The target is the ribosomal subunit interface protein from Priestia, or possibly one domain of it: MKIQFRGHNFELPQTTRKYIISKVPVLEHLSQENVKVYISVMKFQCNFKLEVLLYGENQPRMNEESISKDLDSALSLINSRLENNFKRLKKSKAVEI

The starting design is a 75-residue minibinder: DDEMKKYRVKTAAEAEARAKKAREEYGLDEKKAYFTDKSGNEITQIFRDPDGNTVIIETIRKPDGTYRVIVVVFH

This is the structural model for those sequences.
């Protein structure tokens, strides 16, 4: 798994990047996968907009975003949305004999 | 919603031509890339197209000297 970060009007030093990853634990399911993750953090007025793009050779595409007045709430929301997508994908990956 | 296309070509010129064709297909201006990363054998560009879609174009030079161009679209 390779994670790329982009900040828009918001600094993303390494400590902040580690914090973001810790608040999106659903990504731990991909730590052993050949997948690319793009994480965008935009600060606009009193809001944070997060965007997560996920793609890879053997991984379905995912795109989720969230908006909230604080970073932790935006992170929690985007993690929940990604979890829902992974649950849907696990249904489609069921092995049939 | 299959919005990931992969192209395998033999030369850098063919890879650039394929990437240019993808930019033209989505109305993208190379000079207005939202994000550009050039790392070793990889070039990644991320665009917002006029309709608000996100387009990722990657060019990867493989160890065997061939190239892979990957076009990913998110709406």
């Amino acid at each position: 798994m390779k994670i790329q970060f982009r900040g828009h009007n918001f600094e993303l030093p390494q400590t902040t990047r580690k914090y973001i990853i810790s608040k999106v634990p659903v990504l731990e399911h991909l730590s052993q996968e050949n997948v690319k993750v793009y994480i965008s953090v935009m600060k606009f007025q009193c809001n944070f907009k997060l965007e997560v793009l996920l793609y890879g050779e053997n991984q379905p595409r995912m795109n989720e975003e969230s908006i909230s007045k604080d970073l932790d709430s935006a992170l929690s929301l985007i993690n929940s949305r990604l979890e829902n997508n992974f649950k849907r994908l696990k249904k489609s990956k069921a092995v049939e004999i | 919603d299959d919005e990931m296309k992969k192209y395998r070509v033999k030369t850098a010129a063919e890879a650039e031509a394929r990437a240019k064709k993808a930019r033209e297909e989505y109305g993208l201006d190379e000079k207005k890339a939202y994000f550009t990363d050039k790392s070793g054998n990889e070039i990644t560009q991320i665009f917002r197209d006029p309709d608000g879609n996100t387009v990722i174009i990657e060019t990867i030079r493989k160890p065997d000297g061939t190239y892979r161009v990957i076009v990913v679209v998110f709406h």

The site lies mostly on the target's beta strands, with a few loop residues alongside. It mixes aromatic and hydrophobic side chains, such as Tyr38, Leu53, Tyr55 and Met62, with charged ones, including Lys2, Arg6, Lys36, Glu51, Glu57 and Arg61. None of these binders has been made or tested; every structure and binding effect is computed.

Each round edits the incumbent, meaning the best binder so far.

Q: Round 1 makes the edit Phe74Asn. The claim is that variant and incumbent are predicted to bind about equally. True or false?

A: False; the variant is predicted to bind worse. A large aromatic ring on the binder's fifth strand becomes a small polar amide. Neither the starting design nor the variant has a reliable placement on the target, so contacts cannot explain the loss. Phe74 stays.

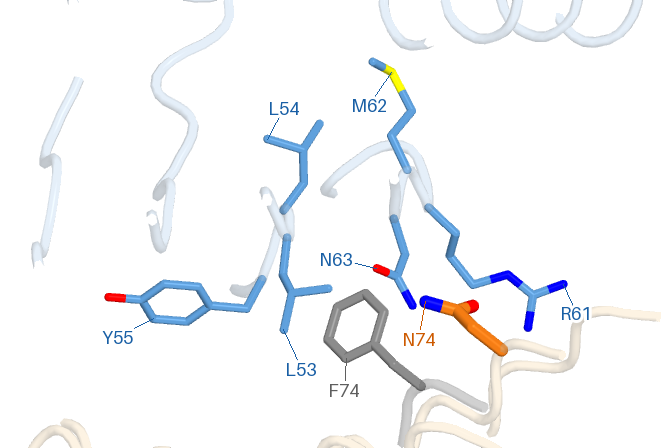
Phe74Asn is shown with the old side chain in gray, the new one in orange and target residues, including Leu53, Met62 and Asn63, in blue. Each close-up shows one of several predicted models, with close polar atoms joined by dashes; the discussion ignores those that don't recur across predictions.

Q: True or false: in round 2, Phe74Leu is predicted to bind less tightly than the incumbent.

A: True, predicted binding is weaker, and the edit is dropped. The docking remains uncertain, but since leucine is also hydrophobic, the result suggests that phenylalanine's size or shape matters.

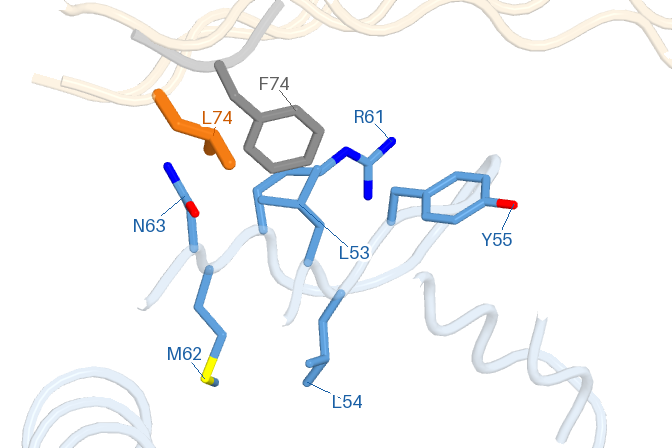
Phe74Leu appears with the target's Leu53, Met62 and Asn63.

Q: Round 3 combines Tyr34Phe, Glu58Leu and Val73Ala. For predicted binding, is this an upgrade or a downgrade?

A: A downgrade, so none is kept. The binder loses a hydroxyl on strand two, a charge on strand four and some bulk on strand five. With simultaneous edits and no dependable complex, the cause is unresolved.

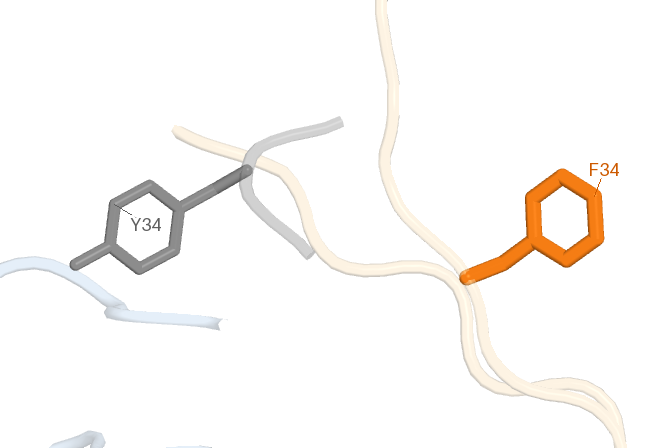
Tyr34Phe is shown in an overlay of the two binders, with no target residue near enough to draw.

Q: Is predicted binding worse or better with Tyr34Ser in round 4?

A: Neither; it is about unchanged, and the incumbent holds. The ring on the binder's second strand seems dispensable at this stage, though neither version settles on the target.

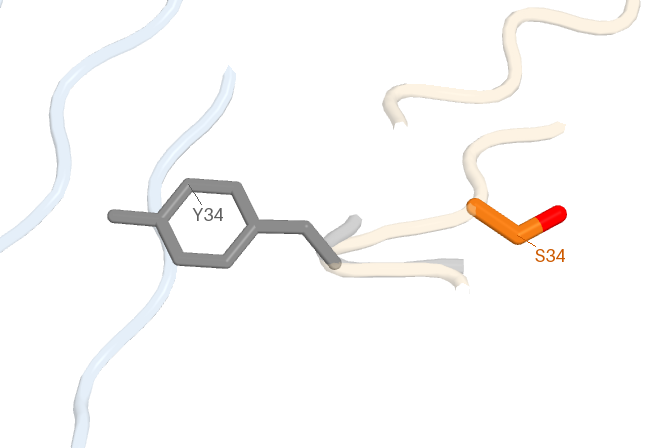
Tyr34Ser is shown in an overlay, with no target residue within drawing range.

Q: Round 5 brings Met4Thr, Arg68Leu and Phe74Met. Is it true that modelled binding stays about level?

A: No, modelled binding is worse, and the set is discarded. The binder's first strand gains a small polar residue, while its fifth loses a positive charge and trades a ring for a flexible chain. There are no trustworthy contacts to separate these effects.

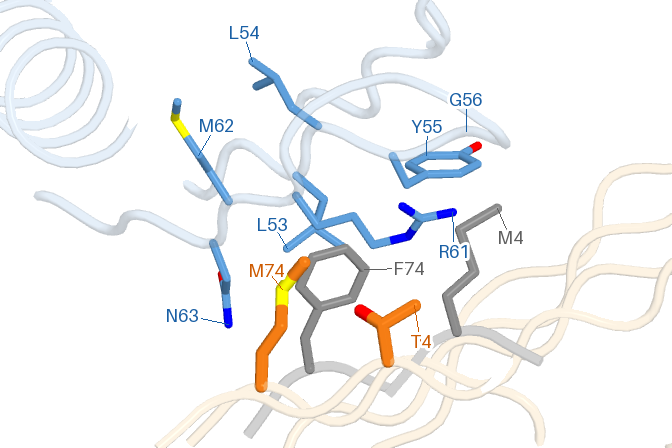
Phe74Met and Met4Thr appear with target residues including Leu53, Arg61 and Met62.

Q: True or false: Lys6Phe, in round 6, loosens predicted binding.

A: False; predicted binding is roughly equal. Swapping a charge for an aromatic ring on the binder's first strand leaves its placement unresolved, and Lys6 remains.

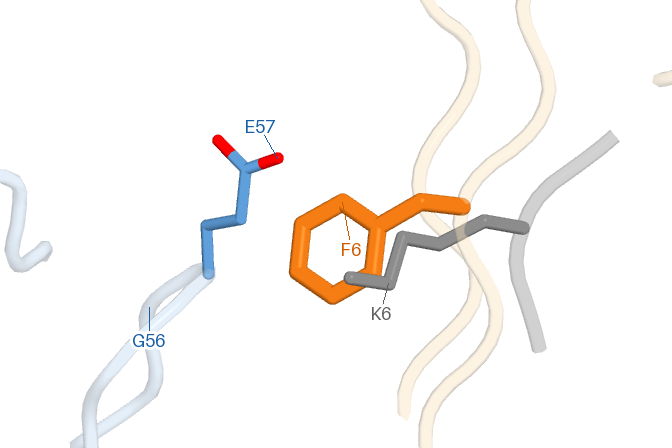
Lys6Phe is drawn with the target's Gly56 and Glu57.

Q: Round 7 pairs Lys6Glu with Glu42Gln. Is that a step up or down in computed binding?

A: A step down, and both are set aside. One edit reverses a charge on the binder's first strand, and the other neutralizes one on its third. Either could be responsible, and the modelled complex is too uncertain to say which.

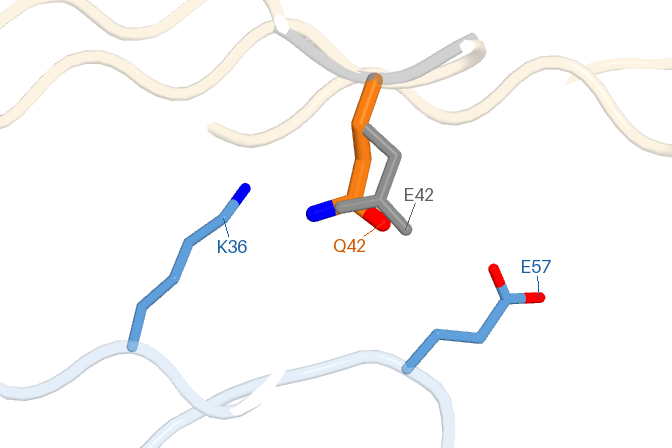
Glu42Gln is shown in an overlay with the target's Lys36 and Glu57.

Q: In round 8, is predicted binding worse or better with Glu3Tyr, Met4Leu and Phe74Thr?

A: Worse, so the incumbent stands. Two edits alter the binder's first strand, and the third removes the ring at position 74. That removal is a plausible suspect given the earlier rounds, but it is not isolated here, and there is no firm docking to inspect.

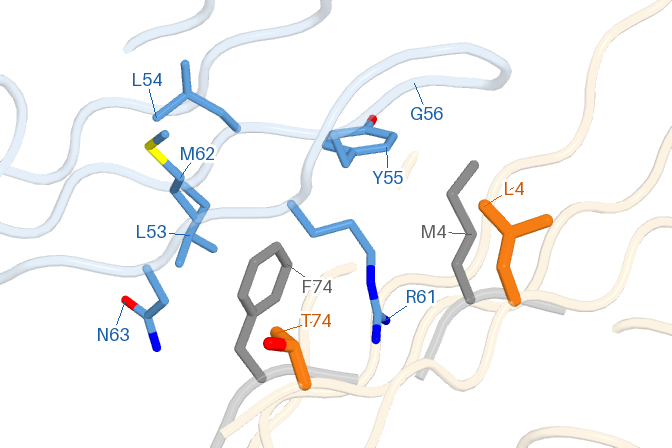
Phe74Thr and Met4Leu appear with target residues including Leu53, Arg61 and Asn63.

Q: Round 9 tries Ile60Trp with Phe74Ser. The claim is that predicted binding matches the incumbent's. True or false?

A: False; the variant is predicted to bind worse, and the starting design stays. Adding a large ring on the binder's fourth strand apparently does not make up for removing one from its fifth. Again, no reliable contacts are available.

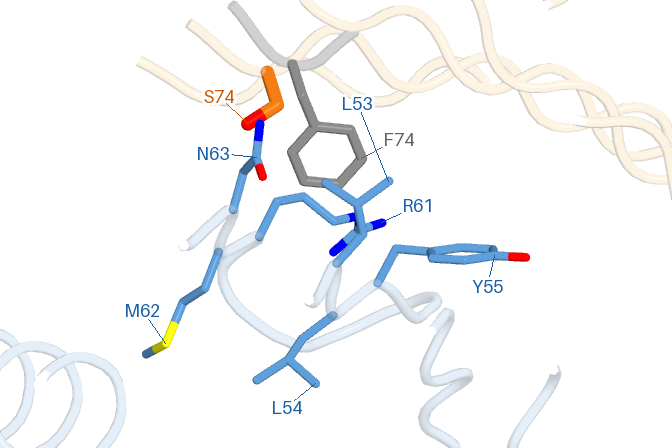
Phe74Ser is drawn with the target's Leu53, Met62 and Asn63.

Q: True or false: with Asp1Ser, Lys32Glu and Ile46Val, the round 10 variant is predicted to bind less tightly than the incumbent.

A: False; it is predicted to bind far more tightly and becomes the incumbent. The binder now takes a well-defined position. Its Glu32, on strand two, rests against the target's His8, hydrogen-bonds to target Tyr38 and makes a backbone hydrogen bond to target Arg6. Its Val46, on strand three, also meets that tyrosine, while its Ser1, in a loop, makes no lasting contact.

The old lysine may have been unwelcome near the target's positive Arg6, although the glutamate has a like-charged neighbor of its own in target Glu51. The smaller valine may also fit better against the tyrosine ring. Since the edits arrive together, none can take sole credit.

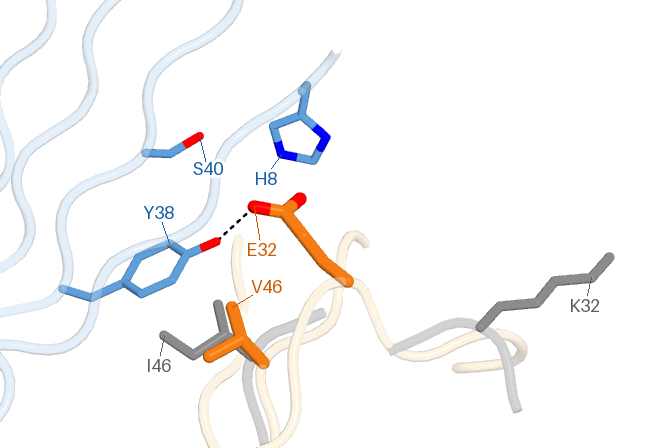
Lys32Glu and Ile46Val are shown in an overlay with the target's His8, Tyr38 and Ser40.

Q: Are Lys6His and Glu58Asp, together in round 11, an upgrade or a downgrade for predicted binding?

A: A large downgrade, and neither is kept. In the incumbent, Lys6 forms a salt bridge with target Glu57, while Glu58 forms one with target Lys36 and lies against target Tyr55. Histidine keeps contact with its partner but loses the bridge, and the shorter aspartate only grazes its two neighbors.

Elsewhere, binder Glu32 loses its hold on the target's Arg6, His8 and Tyr38. New contacts, including salt bridges to target Lys2 and Glu57, do not compensate. Both charge and reach probably matter, though this round cannot separate them.

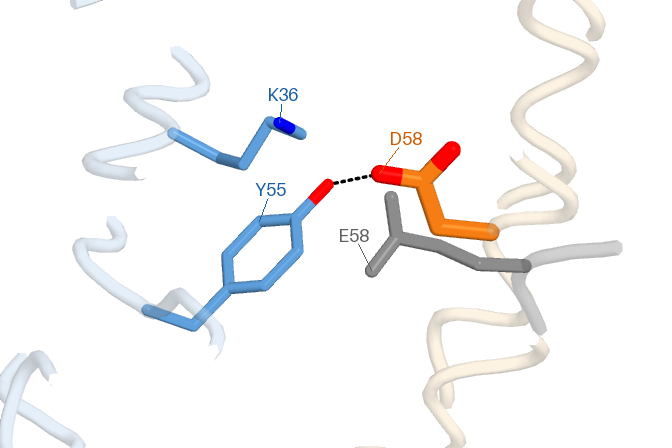
Glu58Asp appears with the target's Lys36 and Tyr55.

Q: Does Glu58Ile alone, in round 12, make modelled binding worse or better?

A: Far worse, so Glu58 stays. Isoleucine still leans on target Tyr55 but cannot pair with target Lys36. Binder Glu42 also loses its bridge to target Lys2, and some packing shifts elsewhere. Together with the aspartate variant, this suggests that binder position 58 needs both a negative charge and the length to deliver it.

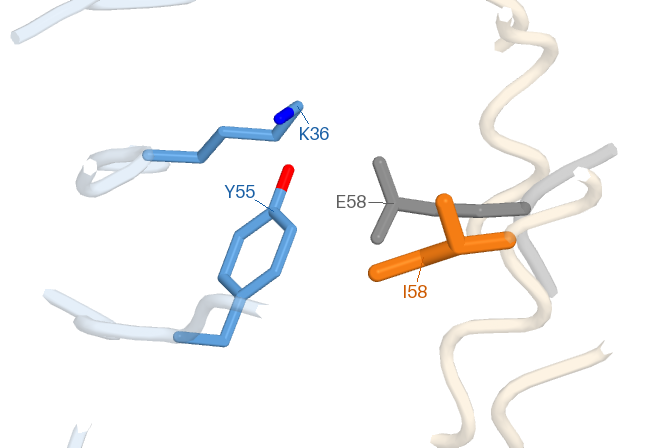
Glu58Ile is drawn with the target's Lys36 and Tyr55.

Q: Round 13 makes the edit Glu42Ala. Is it true that variant and incumbent are expected to bind about equally?

A: No, the variant is expected to bind far worse and is dropped. From the binder's third strand, Glu42 forms salt bridges with the target's Lys2 and Lys36. Alanine can form neither, and the variant has no dependable placement, suggesting that this acid helps anchor the binder.

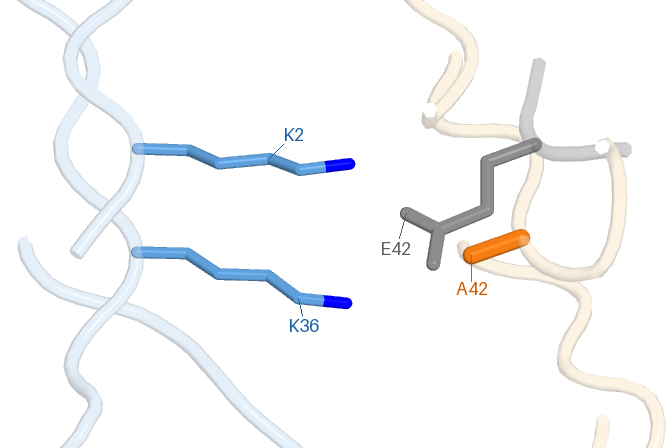
Glu42Ala appears with the target's Lys2 and Lys36.

Q: True or false: Ala33Asp plus Arg68His, in round 14, weakens predicted binding.

A: False; predicted binding is tighter, and both edits carry forward. On the binder's second strand, Ala33 simply rests against the target's Arg6 and Tyr38. Aspartate keeps the tyrosine contact, adds a hydrogen bond to it and forms a salt bridge with the arginine. On strand five, His68 makes a hydrogen bond to target Glu57 in place of Arg68's salt bridge.

The binder's Lys62 now bridges to that glutamate, and its Asp37 to target Lys2, while some packing is gained and some lost. Better charge matching is a reasonable explanation, but neither edit is tested alone.

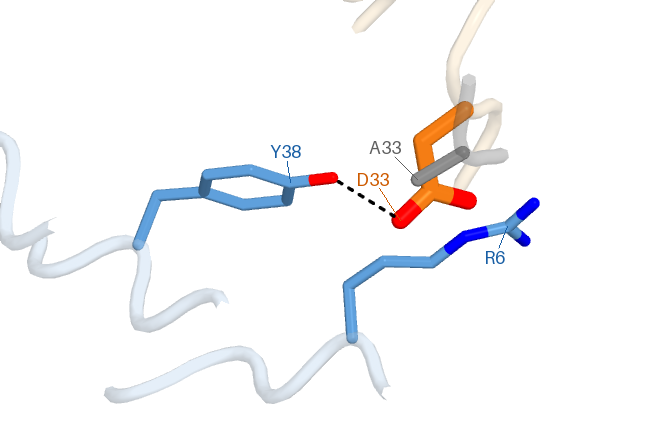
Ala33Asp is drawn with the target's Arg6 and Tyr38.

Q: For computed binding, is round 15's Phe35Lys an upgrade or a downgrade?

A: A steep downgrade, and Phe35 is retained. This ring on the binder's second strand nestles against the target's Gln4 and Tyr38, and with lysine the complex is no longer well defined. A flexible chain probably cannot replace that flat surface, and a positive charge may suit the nearby basic residues poorly.

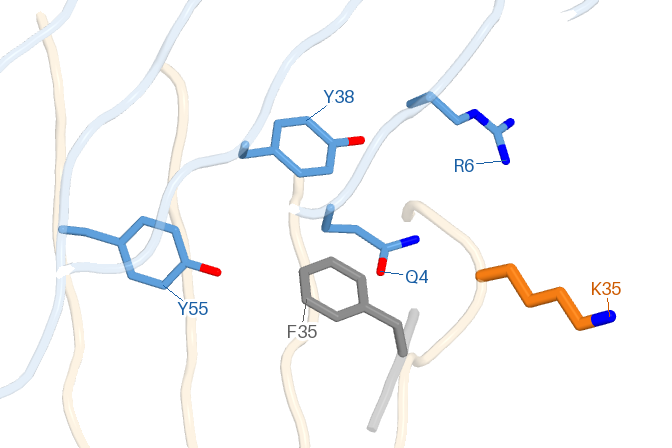
Phe35Lys is shown in an overlay with the target's Gln4, Arg6, Tyr38 and Tyr55.

Q: Is predicted binding worse or better with Phe74Thr on its own in round 16?

A: Far worse, so the edit is rejected. The incumbent's Phe74 sits against the target's Leu53, Arg61, Met62 and Asn63, whereas the threonine variant finds no settled position. Threonine is likely too small to cover this partly hydrophobic patch. A need for the broad ring would also fit the earlier losses in variants carrying asparagine, leucine, methionine, threonine or serine here.

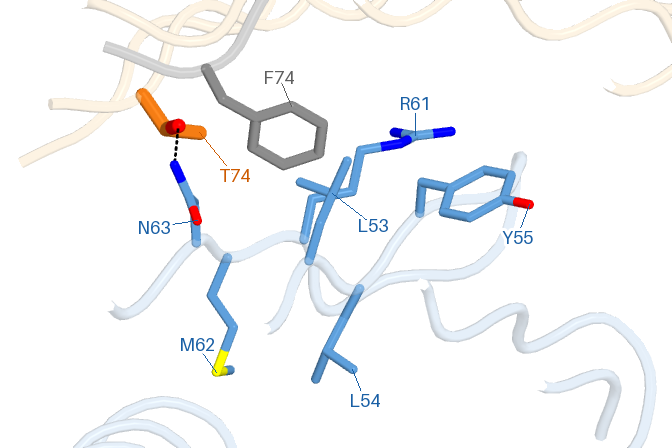
Phe74Thr appears with the target's Leu53, Arg61, Met62 and Asn63.

Q: Round 17 tries Thr54Pro. The claim is that predicted binding stays about the same. True or false?

A: False; the variant is predicted to bind better and becomes the incumbent. Both threonine and proline touch target Leu53 from the binder's fourth strand, and binder His75 actually loses a backbone hydrogen bond to target Asn63, so the contacts do not explain the gain. Proline often disrupts strands, but here its rigid, nonpolar ring may suit the local backbone and the neighboring leucine.

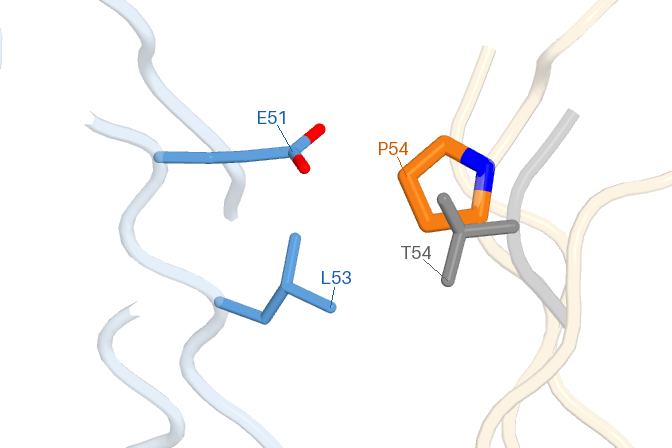
Thr54Pro is drawn with the target's Glu51 and Leu53.

The best design overall carries Asp1Ser, Lys32Glu, Ala33Asp, Ile46Val, Thr54Pro and Arg68His. It has a confidently modelled interface and is predicted to bind far better than the start.

Its sequence is: SDEMKKYRVKTAAEAEARAKKAREEYGLDEKEDYFTDKSGNEITQVFRDPDGNPVIIETIRKPDGTYHVIVVVFH

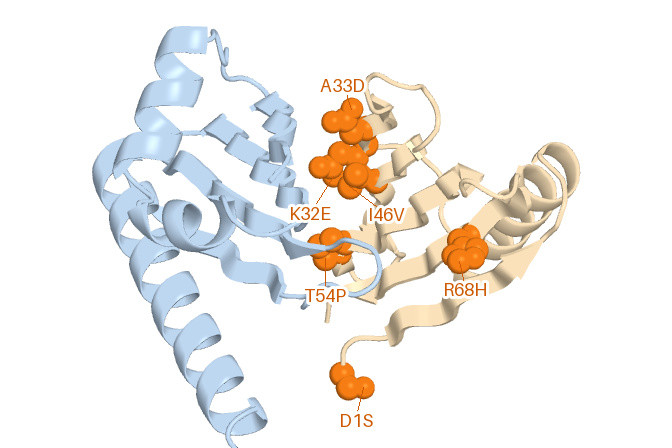
The whole final complex shows the target in pale blue and the binder in pale orange, with side chains that differ from the start as orange spheres.

For this target, the predictions favor a sheet that combines nonpolar packing with well-placed charges. Phenylalanine is favored at binder position 35, against target Gln4 and Tyr38, and at position 74, against target Leu53, Met62 and Asn63. The binder's smaller Val46, Pro54 and Ile56 add packing across the target's Tyr38, Leu53 and Tyr55, although Ile56 is never varied.

The target's Lys2 and Lys36 call for acids: glutamate at binder position 42 pairs with both, and another at 58 reaches Lys36. The binder's Glu32 and Asp33, beside target Tyr38, are supported only as parts of combined edits, and their bonds to target Arg6 do not persist in the final model. Around target Glu57, the models favor positive or hydrogen-bonding partners, supplied by the binder's Lys6, Lys62 and His68.

The predictions argue against trading either phenylalanine for a smaller or charged residue, removing the charge at binder position 42 or 58 and, less certainly, shortening the acid at 58.